The target is a helix-turn-helix protein, or possibly one domain of it: MLNRALFKAELVKNGYTFKSMANEIGISERTFSTRVKTGDFGSSEIDIMVDRLHIKDPRPVFFAQLVT

The starting nanobody, numbered sequentially like the target: EVQLQASGGGFVQPGGSLRLSCAASGYDLSRYNIGWFRQAPGKEREFVSAITSSGGGTTYYADSVKGRFTISRDNSKNTVYLQMNSLRAEDTATYYCAPYFMFKGVILVGLYDYWGQGTQVTVSS

Here is the predicted structure of the unmutated complex.
């Protein structure tokens, strides 16, 4: 499950918009918005975002319910 | 529910070859970095090989399989393959495919809740 609040905060912190991050991972902004809504990002998309957003652990952001 | 299905296992003599397939229905494997993992009875699941989703696909191999195994992906068939050559008795295991993440050169797995059934590879004379 995507932590949308934390994810959006990471985008802002690193100077990204939905449009610019969608371009980084190679999808349309519309597709990106759908994936934020559903939380259904693929592992290759998350891999890119973790690198670009300097995320130390992808689990709290992208797999929130796996973090206990 | 979407699951990855590994297939192509079997019984083979030492020095033989097998080609494993990893396929999915219900989602597009081109969105995922895919890795092969294996588990022998009584042992921990171990990394075998990995391929990134990018067009050219960067490949990674465990030292124990380098030069013998080749990972590839065919996005038109929504399938990832593991060509296993020069098989040895220690390659005997159940083989699984799963998505993975690359983080600072480390392969992270287990964040998606599935490993599928796997496919058995048995190498014995």

All structures and binding changes here are computer predictions, not laboratory measurements.

## Position 52

Is the variant with serine in place of the binder's Thr52 predicted to bind better, worse or the same as the starting design?

About the same. Neither side chain at this CDR2 position keeps steady contact with the target. Elsewhere, the binder's Arg31 loses a salt bridge to target Asp40, at no evident cost. The starting sequence remains the working design.

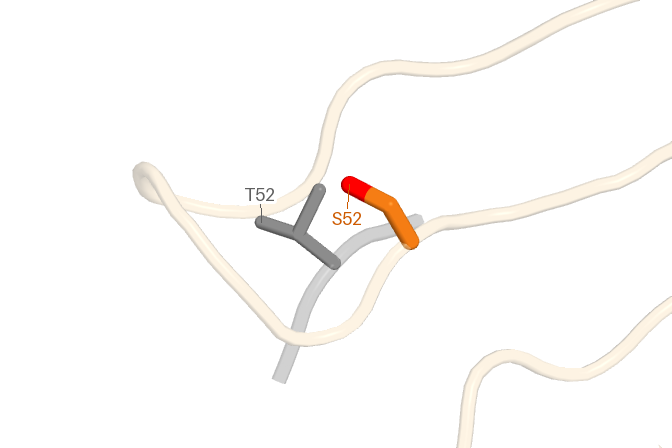
Serine in place of Thr52, with the old side chain gray and the new orange; target residues, blue in these close-ups, are too distant to appear. Each close-up shows one of several predicted models, with close polar atoms joined by dashes; a bond that most other predictions lack is treated as absent in the text.

## Positions 32 and 52

Does histidine in place of Tyr32, with serine in place of Thr52, improve predicted binding?

Yes, an improvement. In CDR1, Tyr32 lies against the target's Gly42 and Ser43. Histidine keeps the Gly42 contact and hydrogen-bonds to both the backbone and side chain of Ser43. Since Ser52 alone made little difference, these bonds probably explain the gain. Both replacements enter the working design.

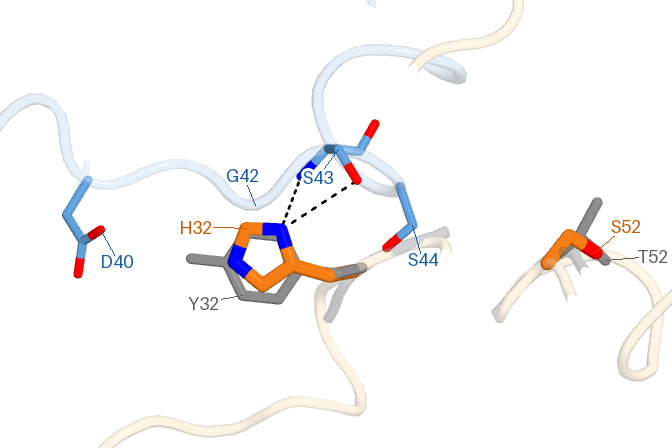
Histidine in place of Tyr32 and serine in place of Thr52, with target Asp40, Gly42, Ser43 and Ser44.

## Positions 111 and 112

Would serine in place of Leu111, with histidine in place of Tyr112, strengthen, weaken or preserve binding?

Weaken it greatly, by this estimate. Both original CDR3 residues rest on the target's Phe63, and smaller, more polar side chains plausibly cover that ring poorly. The variant cannot be placed reliably, so its own contacts are unknown.

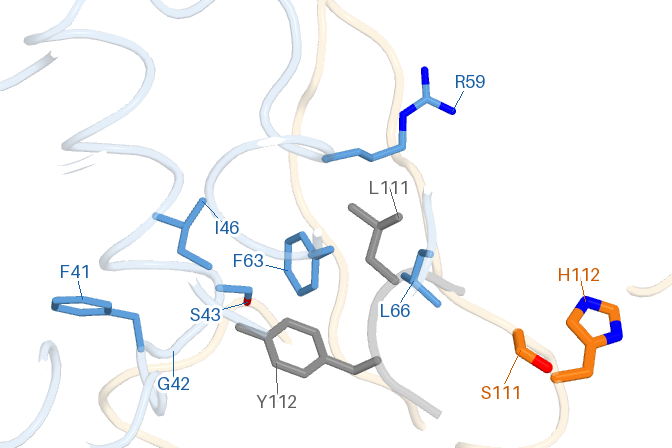
Serine in place of Leu111 and histidine in place of Tyr112, overlaid on the earlier pose near target Ile46, Phe63 and Leu66.

## Position 111

With only serine in place of Leu111, is the variant expected to bind less well than the working design?

Yes, less well, though the drop is smaller than for the pair. No dependable pose emerges, but serine's short, polar side chain seems a poor substitute for leucine's hydrophobic contact with target Phe63.

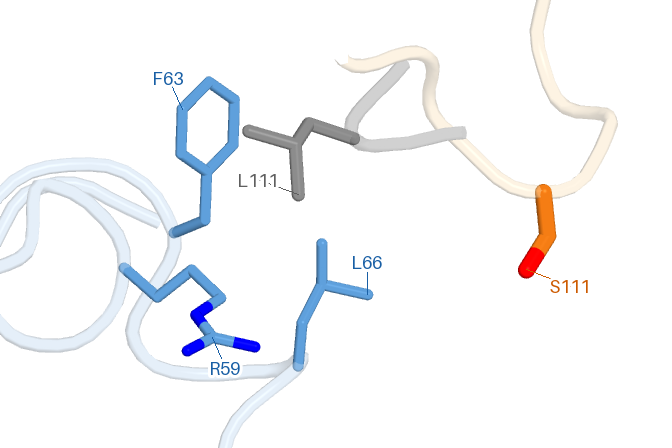
Serine in place of Leu111, overlaid on the earlier pose beside target Arg59, Phe63 and Leu66.

## Position 112

Is predicted binding better, worse or the same with only histidine in place of Tyr112?

Much worse, and the binder's placement becomes uncertain. This design appears to depend on tyrosine's contact with target Phe63. Each half of the earlier pair is therefore costly by itself, and neither is kept.

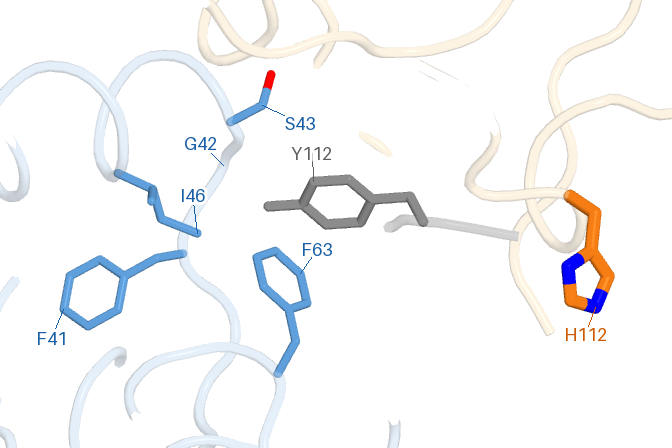
Histidine in place of Tyr112, overlaid on the earlier pose near target Phe41, Ser43, Ile46 and Phe63.

## Positions 53, 102 and 112

Do glutamine in place of Ser53, aspartate in place of Met102 and isoleucine in place of Tyr112 improve modelled binding?

No, a large regression, with no trustworthy pose. In the working design, Ser53 in CDR2 hydrogen-bonds to target Ser44, the backbone of Met102 in CDR3 bonds to target Asp47, and Tyr112 meets target Phe63. An aspartate near Asp47 could be repelled, but the three effects cannot be separated.

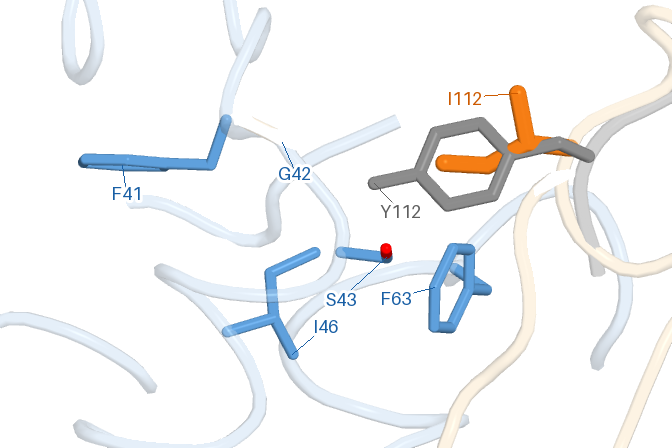
Isoleucine in place of Tyr112, with target Phe41, Ser43, Ile46 and Phe63.

## Positions 33 and 111

Would glycine in place of Asn33 and isoleucine in place of Leu111 strengthen, weaken or preserve binding?

Weaken it, the prediction says, without settling on a pose. Asn33 in CDR1 touches target Ser44 and hydrogen-bonds to target Asp47 and, through its backbone, Ser43. Glycine has no side chain to offer Asp47, while isoleucine branches closer to the backbone than leucine and may fit target Phe63 differently. Either could be responsible.

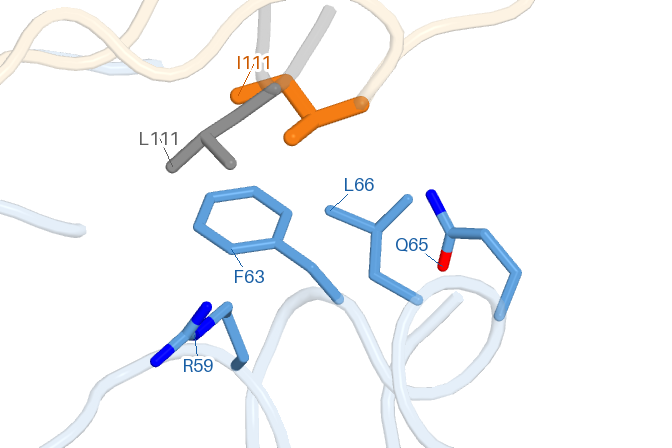
Isoleucine in place of Leu111, with target Arg59, Phe63, Gln65 and Leu66.

## Positions 30 and 111

Does the variant with glycine in place of Ser30 and isoleucine in place of Leu111 bind less well in the model?

Yes, less well, and its contacts are unresolved. Ser30 in CDR1 only grazes target Ser44. Suspicion falls on the isoleucine, shared with the previous variant, although both also introduce a glycine that could loosen CDR1.

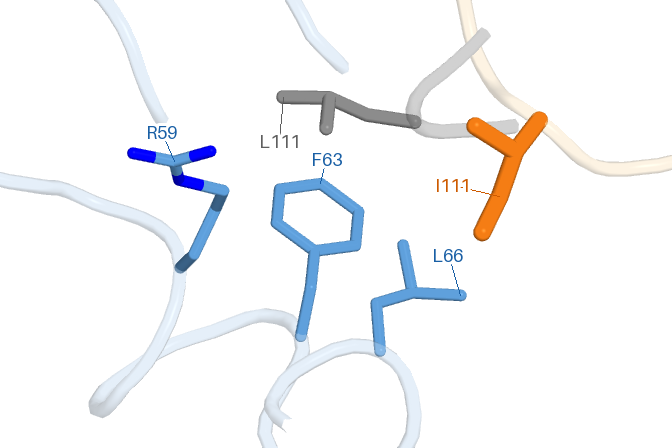
Isoleucine in place of Leu111, overlaid on the earlier pose beside target Arg59, Phe63 and Leu66.

## Positions 28, 101 and 111

With threonine in place of Asp28, histidine in place of Phe101 and glycine in place of Leu111, is predicted binding better, worse or the same?

Worse. Asp28 in CDR1 has no lasting contact, but Phe101 in CDR3 sits against the target's Ile46, Asp47, Val50 and Pro58, a mostly hydrophobic patch. Histidine may be too polar there, and glycine removes the side chain that meets target Phe63. No reliable pose shows which matters more.

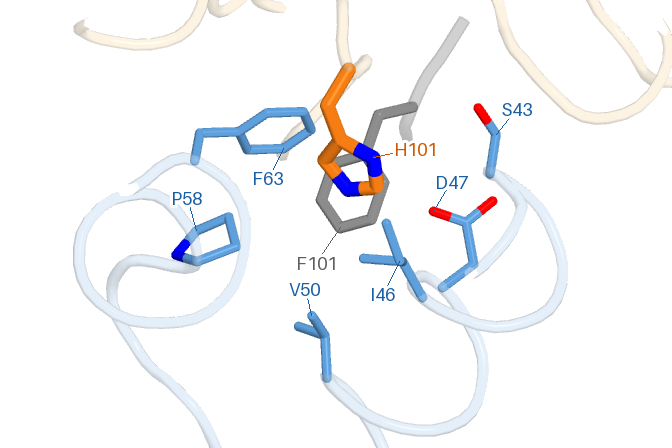
Histidine in place of Phe101, with target Ile46, Asp47, Val50 and Pro58.

## Positions 27, 31 and 32

Do phenylalanine in place of Tyr27, lysine in place of Arg31 and threonine in place of His32 improve predicted binding?

No, a large regression that leaves the pose undetermined. Tyr27 makes no steady contact, whereas Arg31 forms a salt bridge with target Glu45 and hydrogen-bonds to the backbone of target Asp40. Lysine keeps the charge but lacks arginine's broad hydrogen-bonding tip, and threonine may not reach target Ser43 as His32 does. The blame cannot be divided.

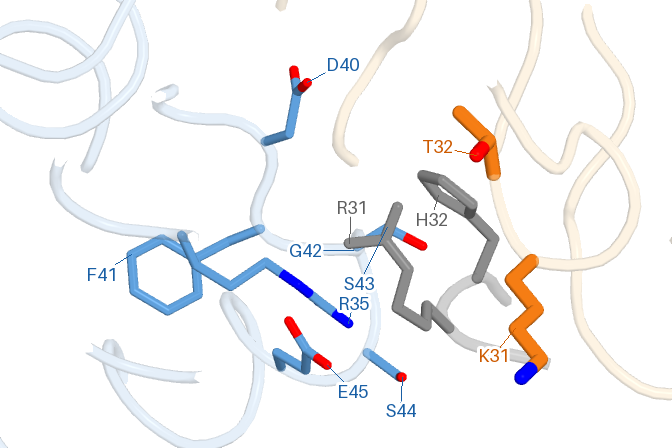
Lysine in place of Arg31 and threonine in place of His32, with target Arg35, Asp40, Ser43 and Glu45.

## Positions 106, 110 and 112

Would glutamine in place of Val106, leucine in place of Gly110 and histidine in place of Tyr112 strengthen, weaken or preserve binding?

Strengthen it greatly, by this estimate. Two CDR3 positions that had no steady contact now engage: Gln106 lies against target Leu66, and Leu110 against target Ile46. The binder's Leu108 also gains target Arg59. In exchange, position 112 leaves target Phe63, His32 loses its bond to the side chain of target Ser43, and Phe103 leaves target Lys56.

Histidine at 112 was very costly alone, so the new contacts seem to make the tyrosine dispensable, though no single replacement can claim the gain. All three join the working design.

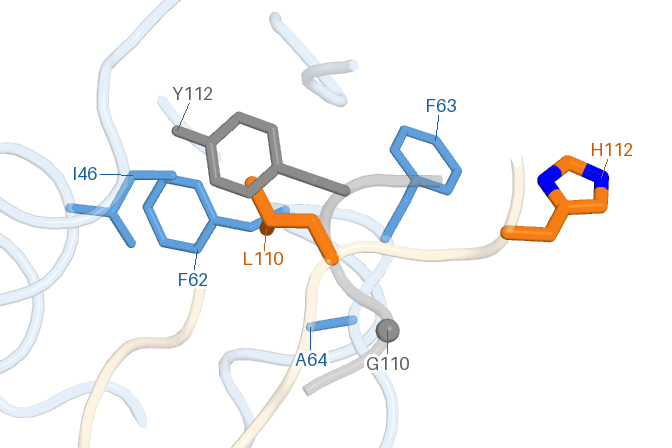
Leucine in place of Gly110 and histidine in place of Tyr112, with the old binder overlaid on the new pose near target Ile46, Phe62, Phe63 and Ala64.

## Position 31

Is the variant with tryptophan in place of Arg31 expected to bind less well?

Yes, far less well, with no credible pose. In the working design, Arg31 forms salt bridges with both Asp40 and Glu45 of the target, despite the like charge of target Arg35 nearby. A bulky, neutral ring cannot make those bridges, which probably explains the loss.

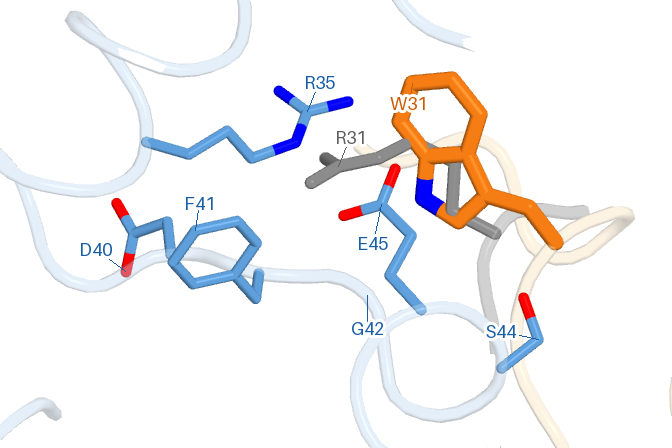
Tryptophan in place of Arg31, with target Arg35, Asp40 and Glu45.

## Position 53

Is modelled binding better, worse or the same with aspartate in place of Ser53?

Much worse. Serine hydrogen-bonds to target Ser44, while the aspartate variant has no dependable placement. One possible reason is that a negative charge is unwelcome on a helix that also carries the target's Glu45 and Asp47.

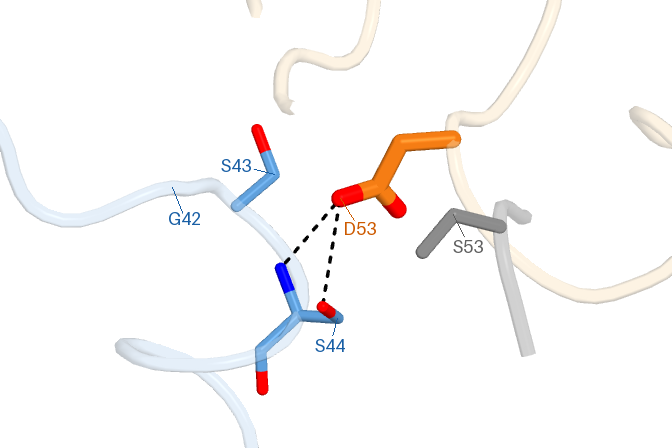
Aspartate in place of Ser53, with target Gly42, Ser43 and Ser44.

## Positions 27, 108 and 111

Do phenylalanine in place of Tyr27, isoleucine in place of Leu108 and methionine in place of Leu111 improve predicted binding?

No, a large regression. Tyr27 merely brushes target Asp40, but Leu108 meets the target's Arg59, Ala64, Gln65 and Leu66. Leu111 covers target Phe63, Ala64 and Gln65 and pairs its backbone with that of Phe63. All three replacements are conservative, so exact shape may matter, but the pose is too uncertain to locate the problem.

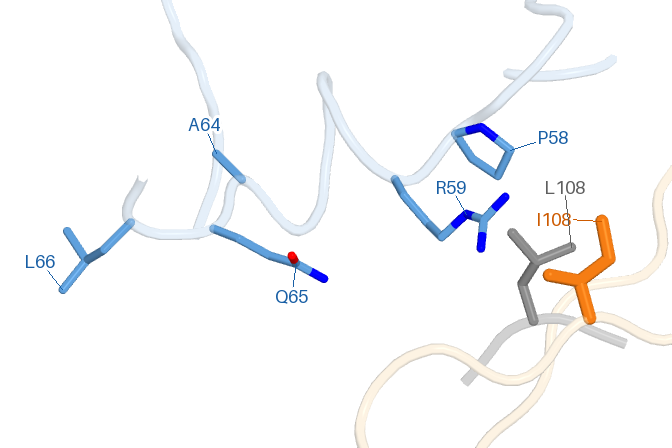
Isoleucine in place of Leu108, with target Arg59, Ala64, Gln65 and Leu66.

## Position 31 again

Would aspartate in place of Arg31 strengthen, weaken or preserve binding?

Weaken it greatly, by this estimate, and no pose is reliable. Aspartate might seem to suit target Arg35, but it forfeits the salt bridges and brings a like charge toward target Asp40 and Glu45. The acidic pair appears to matter more.

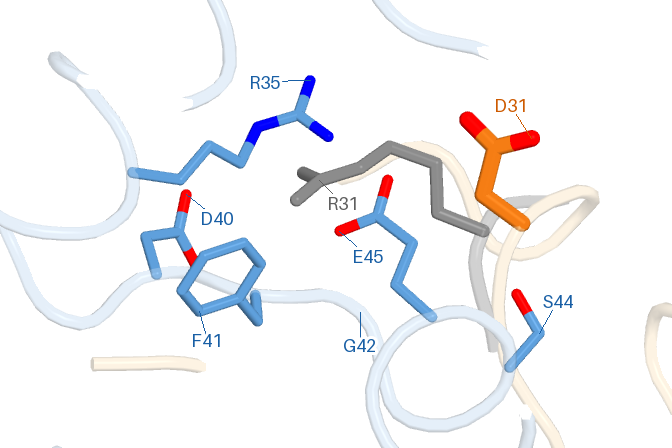
Aspartate in place of Arg31, overlaid on the earlier pose near target Arg35, Asp40 and Glu45.

## Position 53 again

Does the variant with valine in place of Ser53 bind less well in the model?

No, it binds better. Valine trades the hydrogen bond to target Ser44 for a nonpolar contact with the same residue. That bond is evidently dispensable, and given the aspartate result, a compact, uncharged side chain seems to suit this spot. Val53 enters the working design.

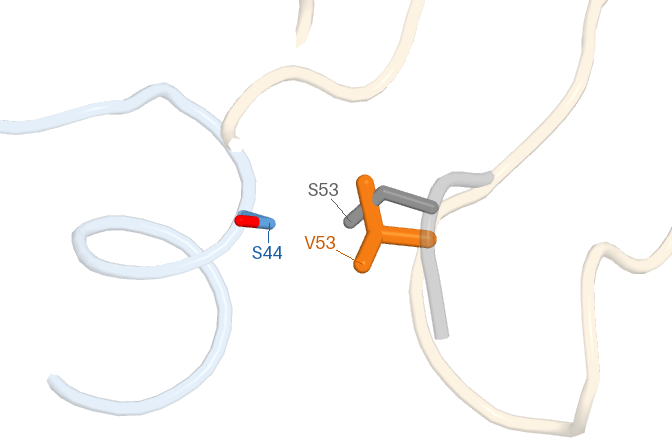
Valine in place of Ser53, beside target Ser44.

## Position 32

Is predicted binding better, worse or the same with tyrosine back in place of His32?

Much worse. Tyrosine touches target Gly42 and Ser43 but lacks histidine's hydrogen bond to the Ser43 backbone. New contacts from the binder's Phe103 to target Val50, and from Leu110 to target Phe62, do not compensate. This single reversal supports crediting histidine for the earlier gain.

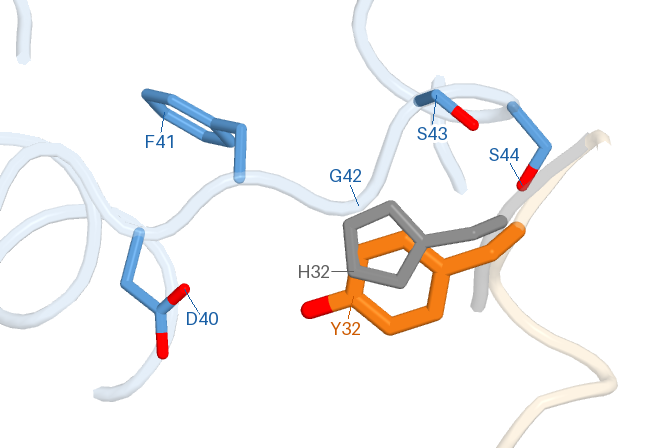
Tyrosine in place of His32, with target Gly42, Ser43 and Ser44.

## Positions 27 and 111

Do aspartate in place of Tyr27 and tyrosine in place of Leu111 improve computed binding?

No, a large regression. Position 27, previously without steady contact, now puts a negative charge near target Asp40. Tyr111 keeps the backbone pairing with target Phe63 but loses target Ala64, and Leu108 loses target Gln65. Repulsion, poorer packing or both could be at work.

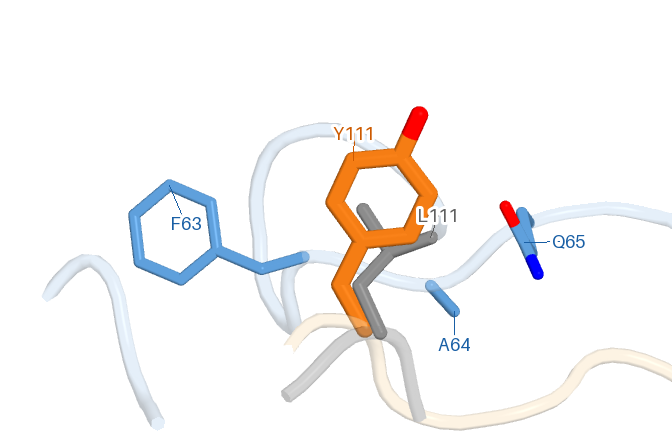
Tyrosine in place of Leu111, with target Phe63, Ala64 and Gln65.

## Positions 109 and 110

Would tryptophan in place of Val109 and methionine in place of Leu110 strengthen, weaken or preserve binding?

Weaken it greatly, by this estimate. Local contacts do not explain the drop: Trp109 keeps valine's backbone pairing with target Gln65 and its contact with target Val67, even adding a hydrogen bond to the Val67 backbone, and Met110 still meets target Ile46.

Elsewhere, Tyr27 gains target Asp40, but Ile107 loses its backbone pairing with target Val67, Asn33 its packing against target Ser44, and Phe101 its contact with target Asp47. The larger side chains may shift the loop.

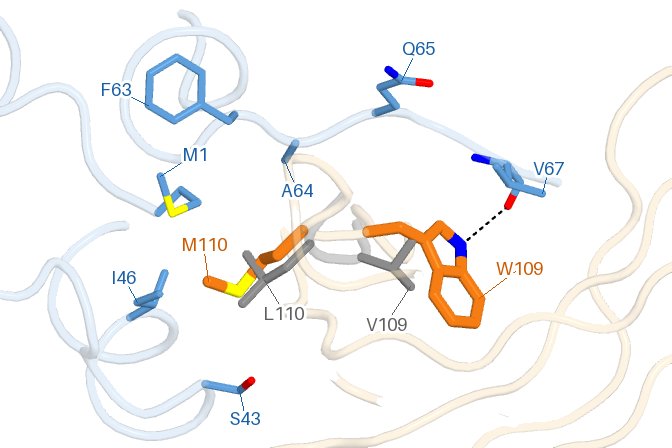
Tryptophan in place of Val109 and methionine in place of Leu110, with target Ile46, Gln65 and Val67.

## What the predictions favor

The best design overall carries His32, Ser52, Val53, Gln106, Leu110 and His112. It has a confidently modelled interface and is predicted to bind far better than the start.

Its sequence: EVQLQASGGGFVQPGGSLRLSCAASGYDLSRHNIGWFRQAPGKEREFVSAISVSGGGTTYYADSVKGRFTISRDNSKNTVYLQMNSLRAEDTATYYCAPYFMFKGQILVLLHDYWGQGTQVTVSS

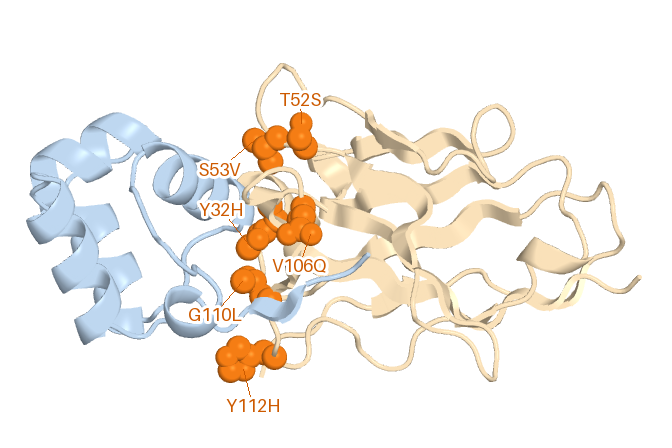
The final complex, with the target pale blue, the binder pale orange and side chains that differ from the start as orange spheres.

Along the target's Asp40 to Asp47, the predictions favor precise polar partners: arginine at binder position 31 for Asp40 and Glu45, and histidine at 32 for the Ser43 backbone. Asn33 bonds to target Asp47, and a small, uncharged valine at 53 suits target Ser44.

In CDR3 they favor hydrophobic side chains, with Phe101 on the target's Ile46, Val50 and Pro58, Leu110 on Ile46, and Leu108 and Leu111 along the target's tail, where Gln106 also meets Leu66. The backbones of binder residues 107, 109 and 111 pair like a strand with target Val67, Gln65 and Phe63. Every variant that replaces Leu111 fares worse, though only serine is tested alone.

The predictions argue against acidic residues at 31 or 53, tryptophan at 31, tyrosine at 32 and, less certainly, reshaping the side chains at 108, 109 and 111. Position 112 depends on context: giving up its tyrosine is favored only alongside Gln106 and Leu110.